# A nanobody against an actinomycete inclusion body protein

The target was an inclusion body protein from Actinomycetes, or possibly one domain of it.

Target sequence: MATDVRLVRLYVSSFVNGTEDDTPNVVGGNPNSPFHLMLQADASAQAGDNKYAYTLIISARSTSGSTTTFAPQTHNEQAGVPALDWSKVTPGANNGYTKQSTYQINASDFQANGLYEFIGVLRLGDGSVSTVRSNEFFIA

Starting nanobody: QLQLVESGGGLVQAGGSLRLSCTASGSTSLMGWFRQGPGKEREFVAVINRNGGRKYYVDSVKGRFTISRDNAKNTLYLQMNSLKSEDTAVYYCAAKGRGPGSSFYWGKGTRVTVSS

A model of the two together, with the target as the first chain:
């Protein structure tokens, strides 16, 4: 059965809503710059109209043996809520919903000179689960 | 999938030089070198972005090692000068393919031994 709320994409960039960037913390040659994690999700019309509750967990891991102190971020949210960046796919139509959210990331939470990825896990009350991985990225 | 083949390792006296190469089977974005010395964890050495405009090195090799790439040949290089015994390691090439959702791939490594 298809999930009523699902993760579509997770990626990092140097800029809010920027293009995917494998070296996100080096804007202007400054390795200490904060960077951004973009999340895209969609929901069925039913899930968004009825504000289905979900838990979203965002975590990070090293893919190179480095360490990260980025704590898993737990979000208890509801689909279709505009304050949570949900909007209808076509305004005014009776159709599904899309979410586009941005999280600011502190480069200091990542050991320098390592490779990392983020993992998103979304769980609905009916037990269904959606997962997504970000691009792998280098922290300078 | 993306395949990486390293070459250029060998035995060299301290103070000497070696040049490592890594050829990728297709187009790449981020590429880099990592190394694992005897009894040590794998450590970062150097990384270079797709167009070569951004290069980063671990402090212990700055001024001695130079990373470069030739995108026409899908090849990554590491020029290692003023080699020290502590540079002894297996050197691994890592590269990310182009496109969304690409993962990093690793070569099998090439051994560098620096004798005193």
């Amino acid at each position: 059965m298809a999930t009523d709320v699902r993760l579509v994409r997770l990626y990092v960039s140097s800029f809010v809503n920027g293009t995917e960037d494998d070296t996100p913390n080096v804007v202007g040659g400054n390795p200490n710059s904060p960077f951004h994690l973009m999340l895209q999700a969609d929901a069925s019309a039913q899930a968004g109209d009825n504000k289905y509750a979900y838990t979203l967990i965002i975590s990070a891991r090293s893919t190179s043996g480095s360490t990260t102190t980025f704590a898993p971020q737990t979000h208890n949210e509801q689909a279709g809520v505009p304050a949570l960046d949900w909007s209808k796919v076509t305004p005014g139509a009776n159709n599904g919903y899309t979410k586009q959210s941005t999280y600011q990331i502190n480069a200091s939470d990542f050991q320098a000179n390592g490779l990392y990825e983020f993992i998103g896990v979304l769980r609905l009350g009916d037990g269904s689960v959606s997962t997504v991985r970000s691009n792998e990225f280098f922290i300078a | 999938q993306l395949q990486l083949v390293e070459s250029g390792g060998g035995l060299v006296q301290a103070g000497g030089s070696l040049r490592l190469s890594c050829t990728a089977s297709g187009s790449t974005s981020l590429m880099g070198w990592f190394r694992q010395g005897p009894g040590k964890e794998r450590e970062f050495v150097a990384v270079i972005n797709r167009n070569g405009g951004r290069k980063y090195y671990v402090d212990s090799v700055k001024g001695r090692f130079t990373i470069s790439r030739d995108n026409a040949k899908n090849t990554l290089y590491l020029q290692m000068n003023s080699l020290k015994s502590e540079d002894t390691a297996v050197y691994y090439c890592a590269a990310k393919g182009r496109g969304p959702g690409s993962s990093f791939y690793w070569g099998k490594g090439t051994r560098v031994t620096v004798s005193s």

All structures and effects on binding were computed, not measured, and reflect how a predicted interface was judged. Residues are numbered sequentially along each chain rather than by an antibody scheme, and belong to the nanobody unless assigned to the target.

The starting design lay across target strands carrying L115 and F138. F34, F104 and W106 rested on the leucine, while F44, V47 and Y56 surrounded the phenylalanine. At an acidic target loop nearby, S29 hydrogen-bonded to target D22, L30 leaned on target D22 and T23, and K96 formed salt bridges with target E20 and D22. This design was the first reference, meaning the best design so far, from which each mutant was made.

## 1. Y56L, S103N and F104R

Y56 lay against target V26, F138 and A140. In CDR3, S103 hydrogen-bonded to target R133, and F104 touched target L115 and E136. Following these swaps, the target was predicted to be bound less well than by the reference. No reliable pose emerged, so the cost of removing two aromatic rings is only a possible explanation.

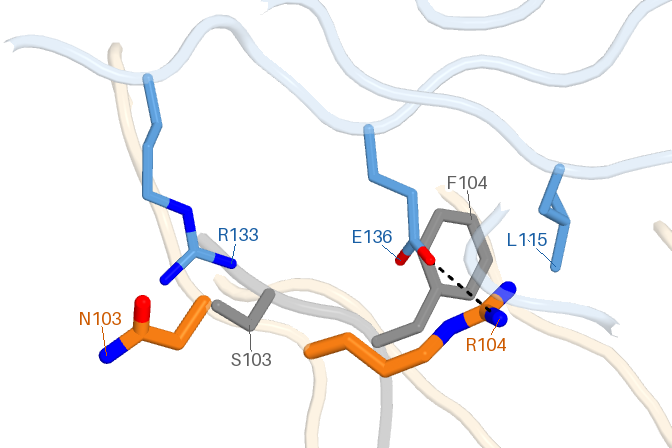
F104R and S103N near target L115, R133 and E136, with old side chains gray, new ones orange and target residues blue. Dashes in these pictures mark polar contacts in a single prediction; only those that persist from model to model count as bonds in the text.

## 2. G99L and P100L

Both original CDR3 residues only grazed target E20. In predicted binding, the advantage went to the reference. The mutant could not be placed with confidence; glycine and proline may have supported a turn that leucines could not.

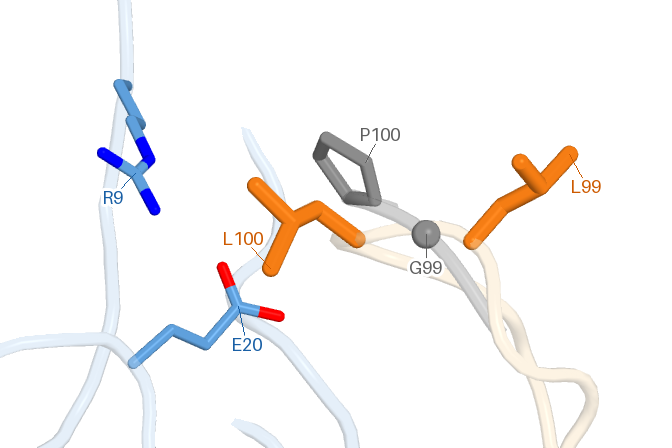
P100L and G99L beside target R9 and E20.

## 3. V47L and R54K

V47, at the base of CDR2, touched target F138, while R54 brushed target V26. In this mutant, predicted recognition was greatly improved, and it became the reference. L47 still met target F138, K54 skimmed target G29, and K96 lost its salt bridge to target E20. The longer leucine may have fitted the ring better, although neither swap was tested alone.

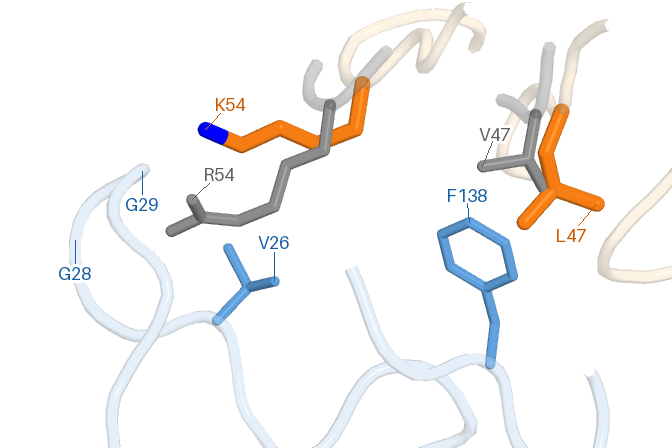
R54K and V47L with target V26, G28, G29 and F138.

## 4. S29G and N51G

S29, in CDR1, now scarcely reached target D22, and N51, in CDR2, had no stable partner. Placed in the reference, the swaps left modelled binding about where it was and were not kept. Neither glycine held a contact, suggesting that little had been removed from the interface.

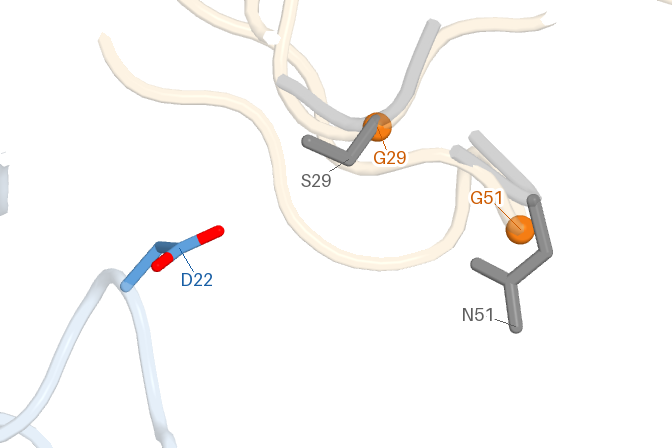
S29G and N51G, shown with target D22.

## 5. L47I and Y56I

L47 and Y56 shared target F138, with the tyrosine also reaching target V26 and A140. When the isoleucines were introduced, the predicted complex was much weaker. Both touched target F138, and K54 gained a hydrogen bond to target T23, but I56 missed target A140 and F34 left target S64. Side chains branching close to the backbone may have fitted poorly here.

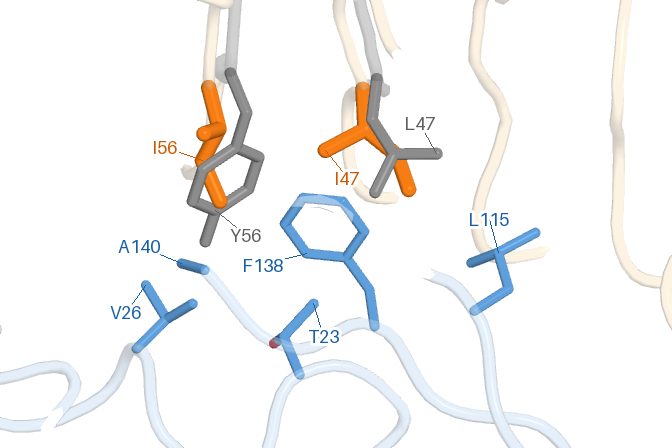
Y56I and L47I among target T23, V26, L115, F138 and A140.

## 6. Y56F and F104Y

These swaps removed a hydroxyl from the ring on target F138 and added one to the ring on target L115. Afterward, the target was expected to be bound far less well than by the reference. Both rings kept their partners, and F56 and K54 each gained contact with target T23. The contacts did not explain the loss.

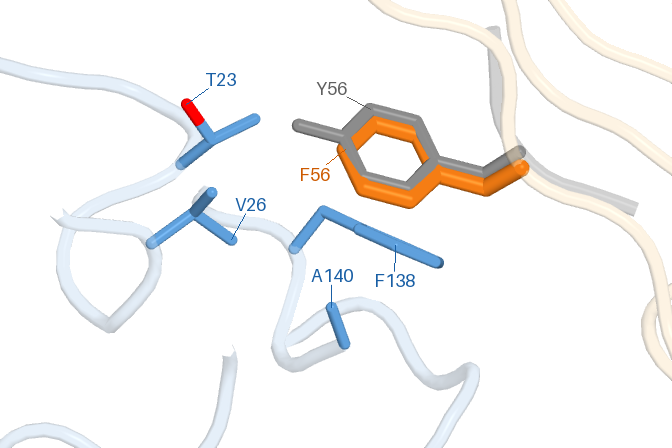
Y56F against target T23, V26, F138 and A140.

## 7. Y56F and F104N

Y56F recurred beside target F138, now with replacement of the ring that lay on target L115 and E136. The computed comparison favored the reference. N104 retained only target E136, and W106 also lost target L115, although K54 gained a salt bridge to target D21. Uncovering the leucine may have hurt, but cannot explain why the preceding mutant suffered more.

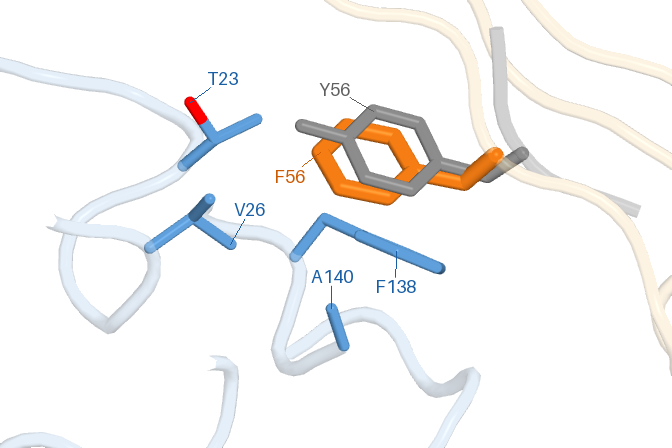
Y56F with target T23, V26, F138 and A140.

## 8. N51G, G53S and K96N

N51 and G53 had no lasting contacts, while K96, in CDR3, paired with target D22 and hydrogen-bonded to the backbone of target E136. In this mutant, predicted recognition improved, making it the new reference. N96 hydrogen-bonded to target D22, and S29 regained its own bond there; G51 and S53 found no steady partners. A compact amide may have suited this acidic loop, though the CDR2 swaps could have contributed indirectly.

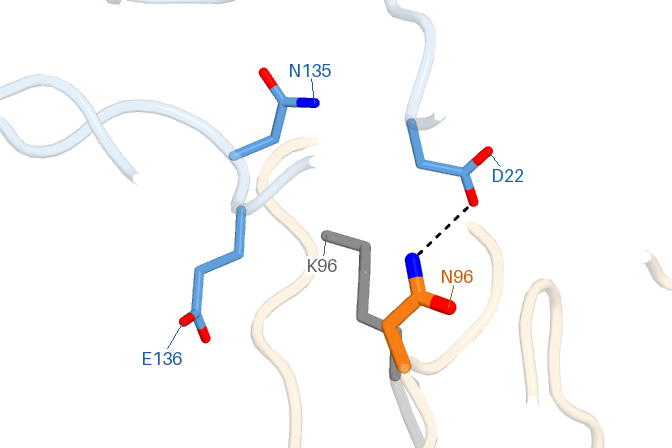
K96N near target D22, N135 and E136.

## 9. S102R, S103T and F104E

S102 shared a backbone hydrogen bond with target E136, S103 grazed that residue, and F104 covered target L115. In the reference, these swaps shifted predicted binding very unfavorably. R102 formed salt bridges with target E20 and D22, and E104 with target R61. However, E104 left the leucine and sat near target E117 and E136, while N96 and G101 lost hydrogen bonds to the acidic loop. Charge repulsion and lost contacts probably outweighed the new ion pairs.

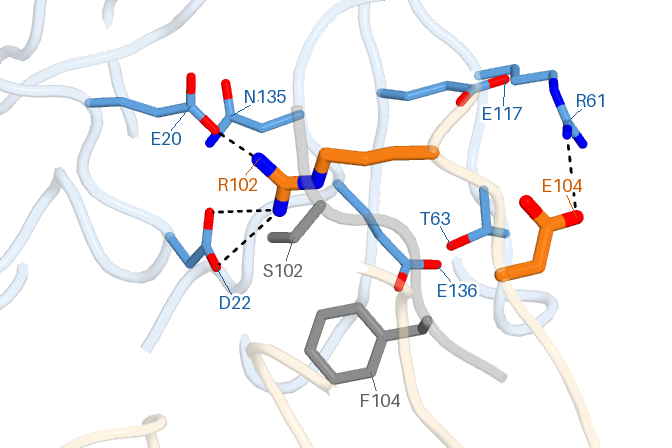
F104E and S102R among target E20, D22, R61, E117 and E136.

## 10. L47V and K54R

L47 rested on target F138, and K54 skimmed target G29. When the starting residues were restored, the modelled complex was much weaker. V47 still touched target F138, and R54 even engaged target T23 and V26. This reinforced mutant 3 without separating the swaps, and suggested that fit mattered more than added contacts.

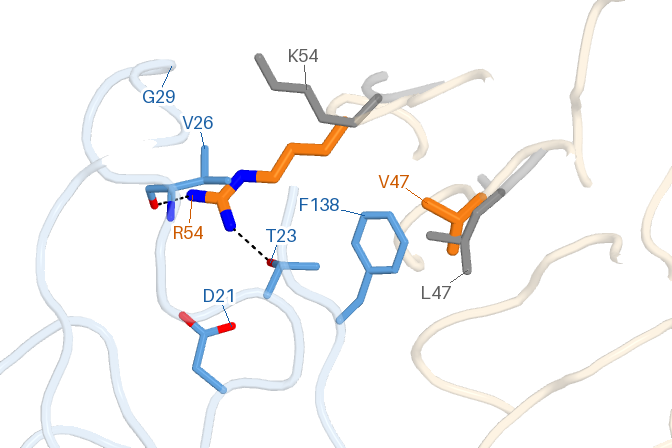
K54R and L47V with target D21, T23, V26, G29 and F138.

## 11. S29V, Y56V and G99Y

S29 hydrogen-bonded to target D22, Y56 lay on target F138 and A140, and G99 brushed target E20. Following the swaps, predicted binding was far poorer than the reference's. The nanobody shifted: V56 missed target F138, V29 offered no side-chain hydrogen bond, Y99 found no partner, and F34 left target S64 and L115. New polar contacts from K54 apparently could not offset the lost packing.

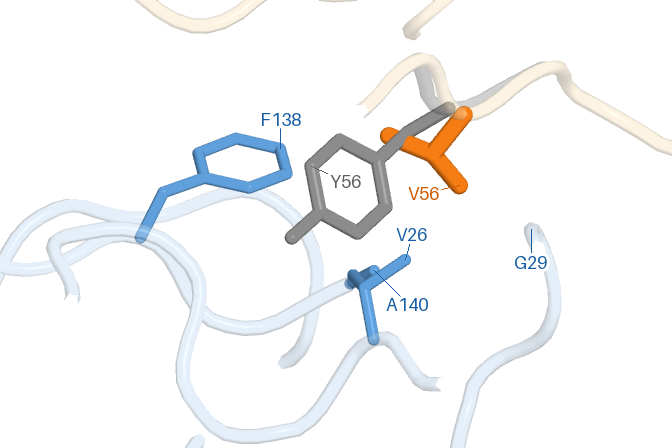
Y56V near target V26, G29, F138 and A140, with the old binder overlaid on the new pose.

## 12. S29D, L30V and K54I

S29 and L30 both engaged target D22, while K54 hardly touched target G29. Against this mutant, the reference held a large predicted advantage. The pose was uncertain, but an aspartate beside target D22 would plausibly be repelled.

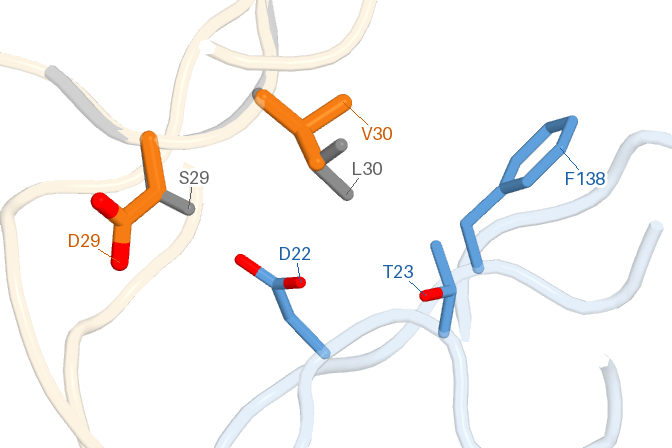
L30V and S29D near target D22, T23 and F138, with the mutant overlaid on the earlier pose.

## 13. S103P and F104Y

S103 lay lightly against target E136, while F104 contacted both that residue and target L115. In this mutant, computed recognition was far poorer than in the reference. No dependable pose was found. Proline may have distorted the backbone beside target E136, or the added hydroxyl may have fitted badly.

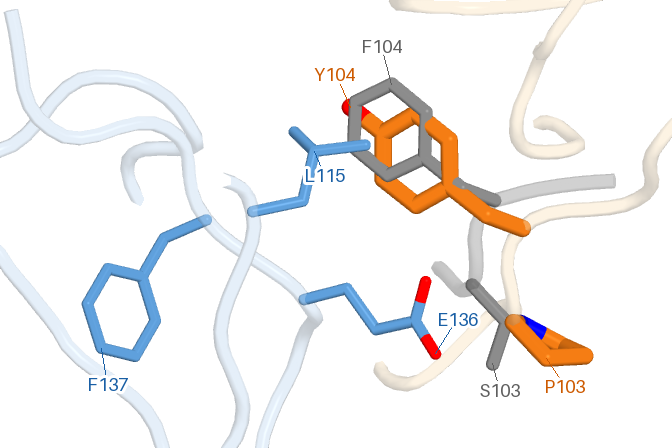
F104Y and S103P beside target L115, E136 and F137.

## 14. S102R and F104Y

S102 and F104 both made backbone hydrogen bonds to target E136, with the ring resting on target L115. Placed in the reference, the swaps sharply worsened predicted binding. Both bonds survived, but Y104 lost the leucine. A polar hydroxyl may be unwelcome here, although tyrosine kept that contact in mutant 6 and was never tested alone.

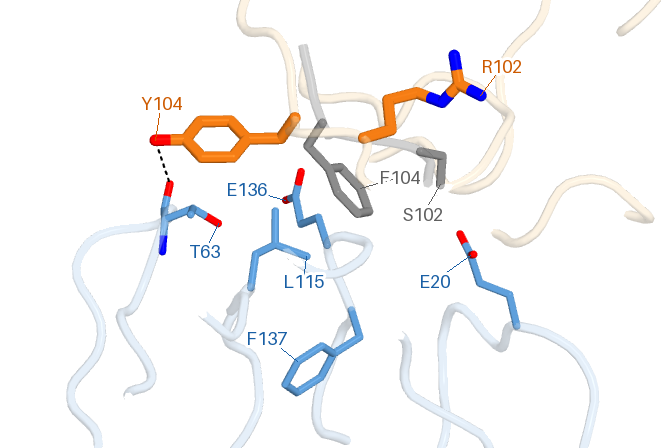
S102R and F104Y with target E20, T63, L115, E136 and F137.

## 15. L47F, K54S and P100H

L47 touched target F138, K54 grazed target G29, and P100 brushed target R9 and E20. With these swaps introduced, the predicted complex was weaker. S54 had no stable contact, yet F47 added target L115 and H100 hydrogen-bonded to target R9. These contacts left the decline unexplained.

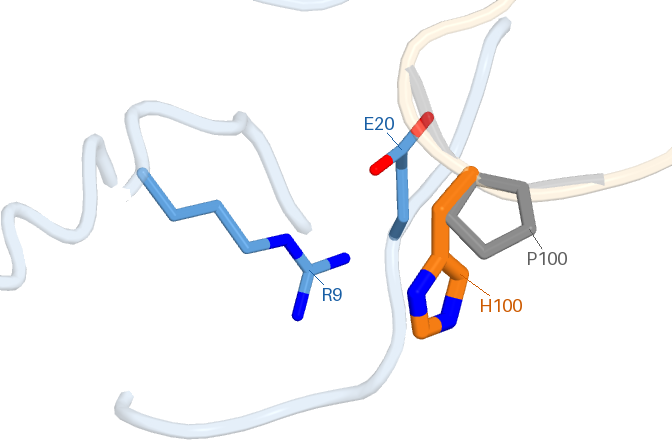
P100H beside target R9 and E20.

## 16. S102Q, S103I and F104Y

All three original residues ran alongside target E136, with F104 also on target L115. Following the swaps, the target was predicted to be bound much less well than by the reference. No trustworthy pose was available, but disturbance of this CDR3 segment was again a likely cause.

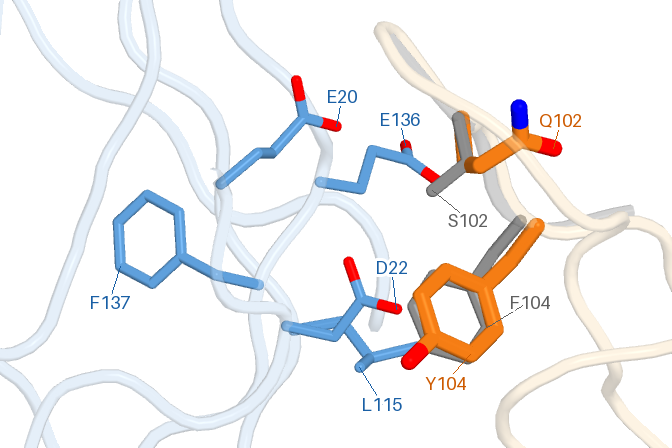
F104Y and S102Q near target E20, D22, L115, E136 and F137.

## What the target wants from a binder

The best design was mutant 8, which carried V47L, N51G, G53S, R54K and K96N. Its interface was confidently modelled, and its predicted binding was far better than the starting design's.

Final sequence: QLQLVESGGGLVQAGGSLRLSCTASGSTSLMGWFRQGPGKEREFVALINRGGSKKYYVDSVKGRFTISRDNAKNTLYLQMNSLKSEDTAVYYCAANGRGPGSSFYWGKGTRVTVSS

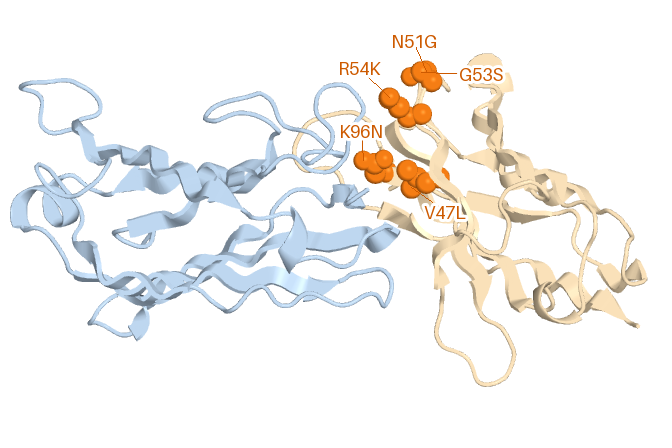
The final complex, with the target pale blue, the binder pale orange and side chains differing from the start as orange spheres.

The predictions favor nonpolar cover for two target residues: F34, F104 and W106 over target L115, and F44, L47 and Y56 around target F138. They prefer leucine at 47 together with lysine at 54. Every mutant that replaced Y56 or F104 fared worse, even with similar rings, although each carried other swaps too.

At the acidic edge, they favor neutral hydrogen bonding: S29 and N96 to target D22, with L30 packed alongside, and the backbones of G101 and S102 to target E20 and E136, respectively. N96 was tested only with G51 and S53. The predictions argue against acidic side chains at 29 or 104, bulkier residues across 99–103, and trading nonpolar packing for extra salt bridges.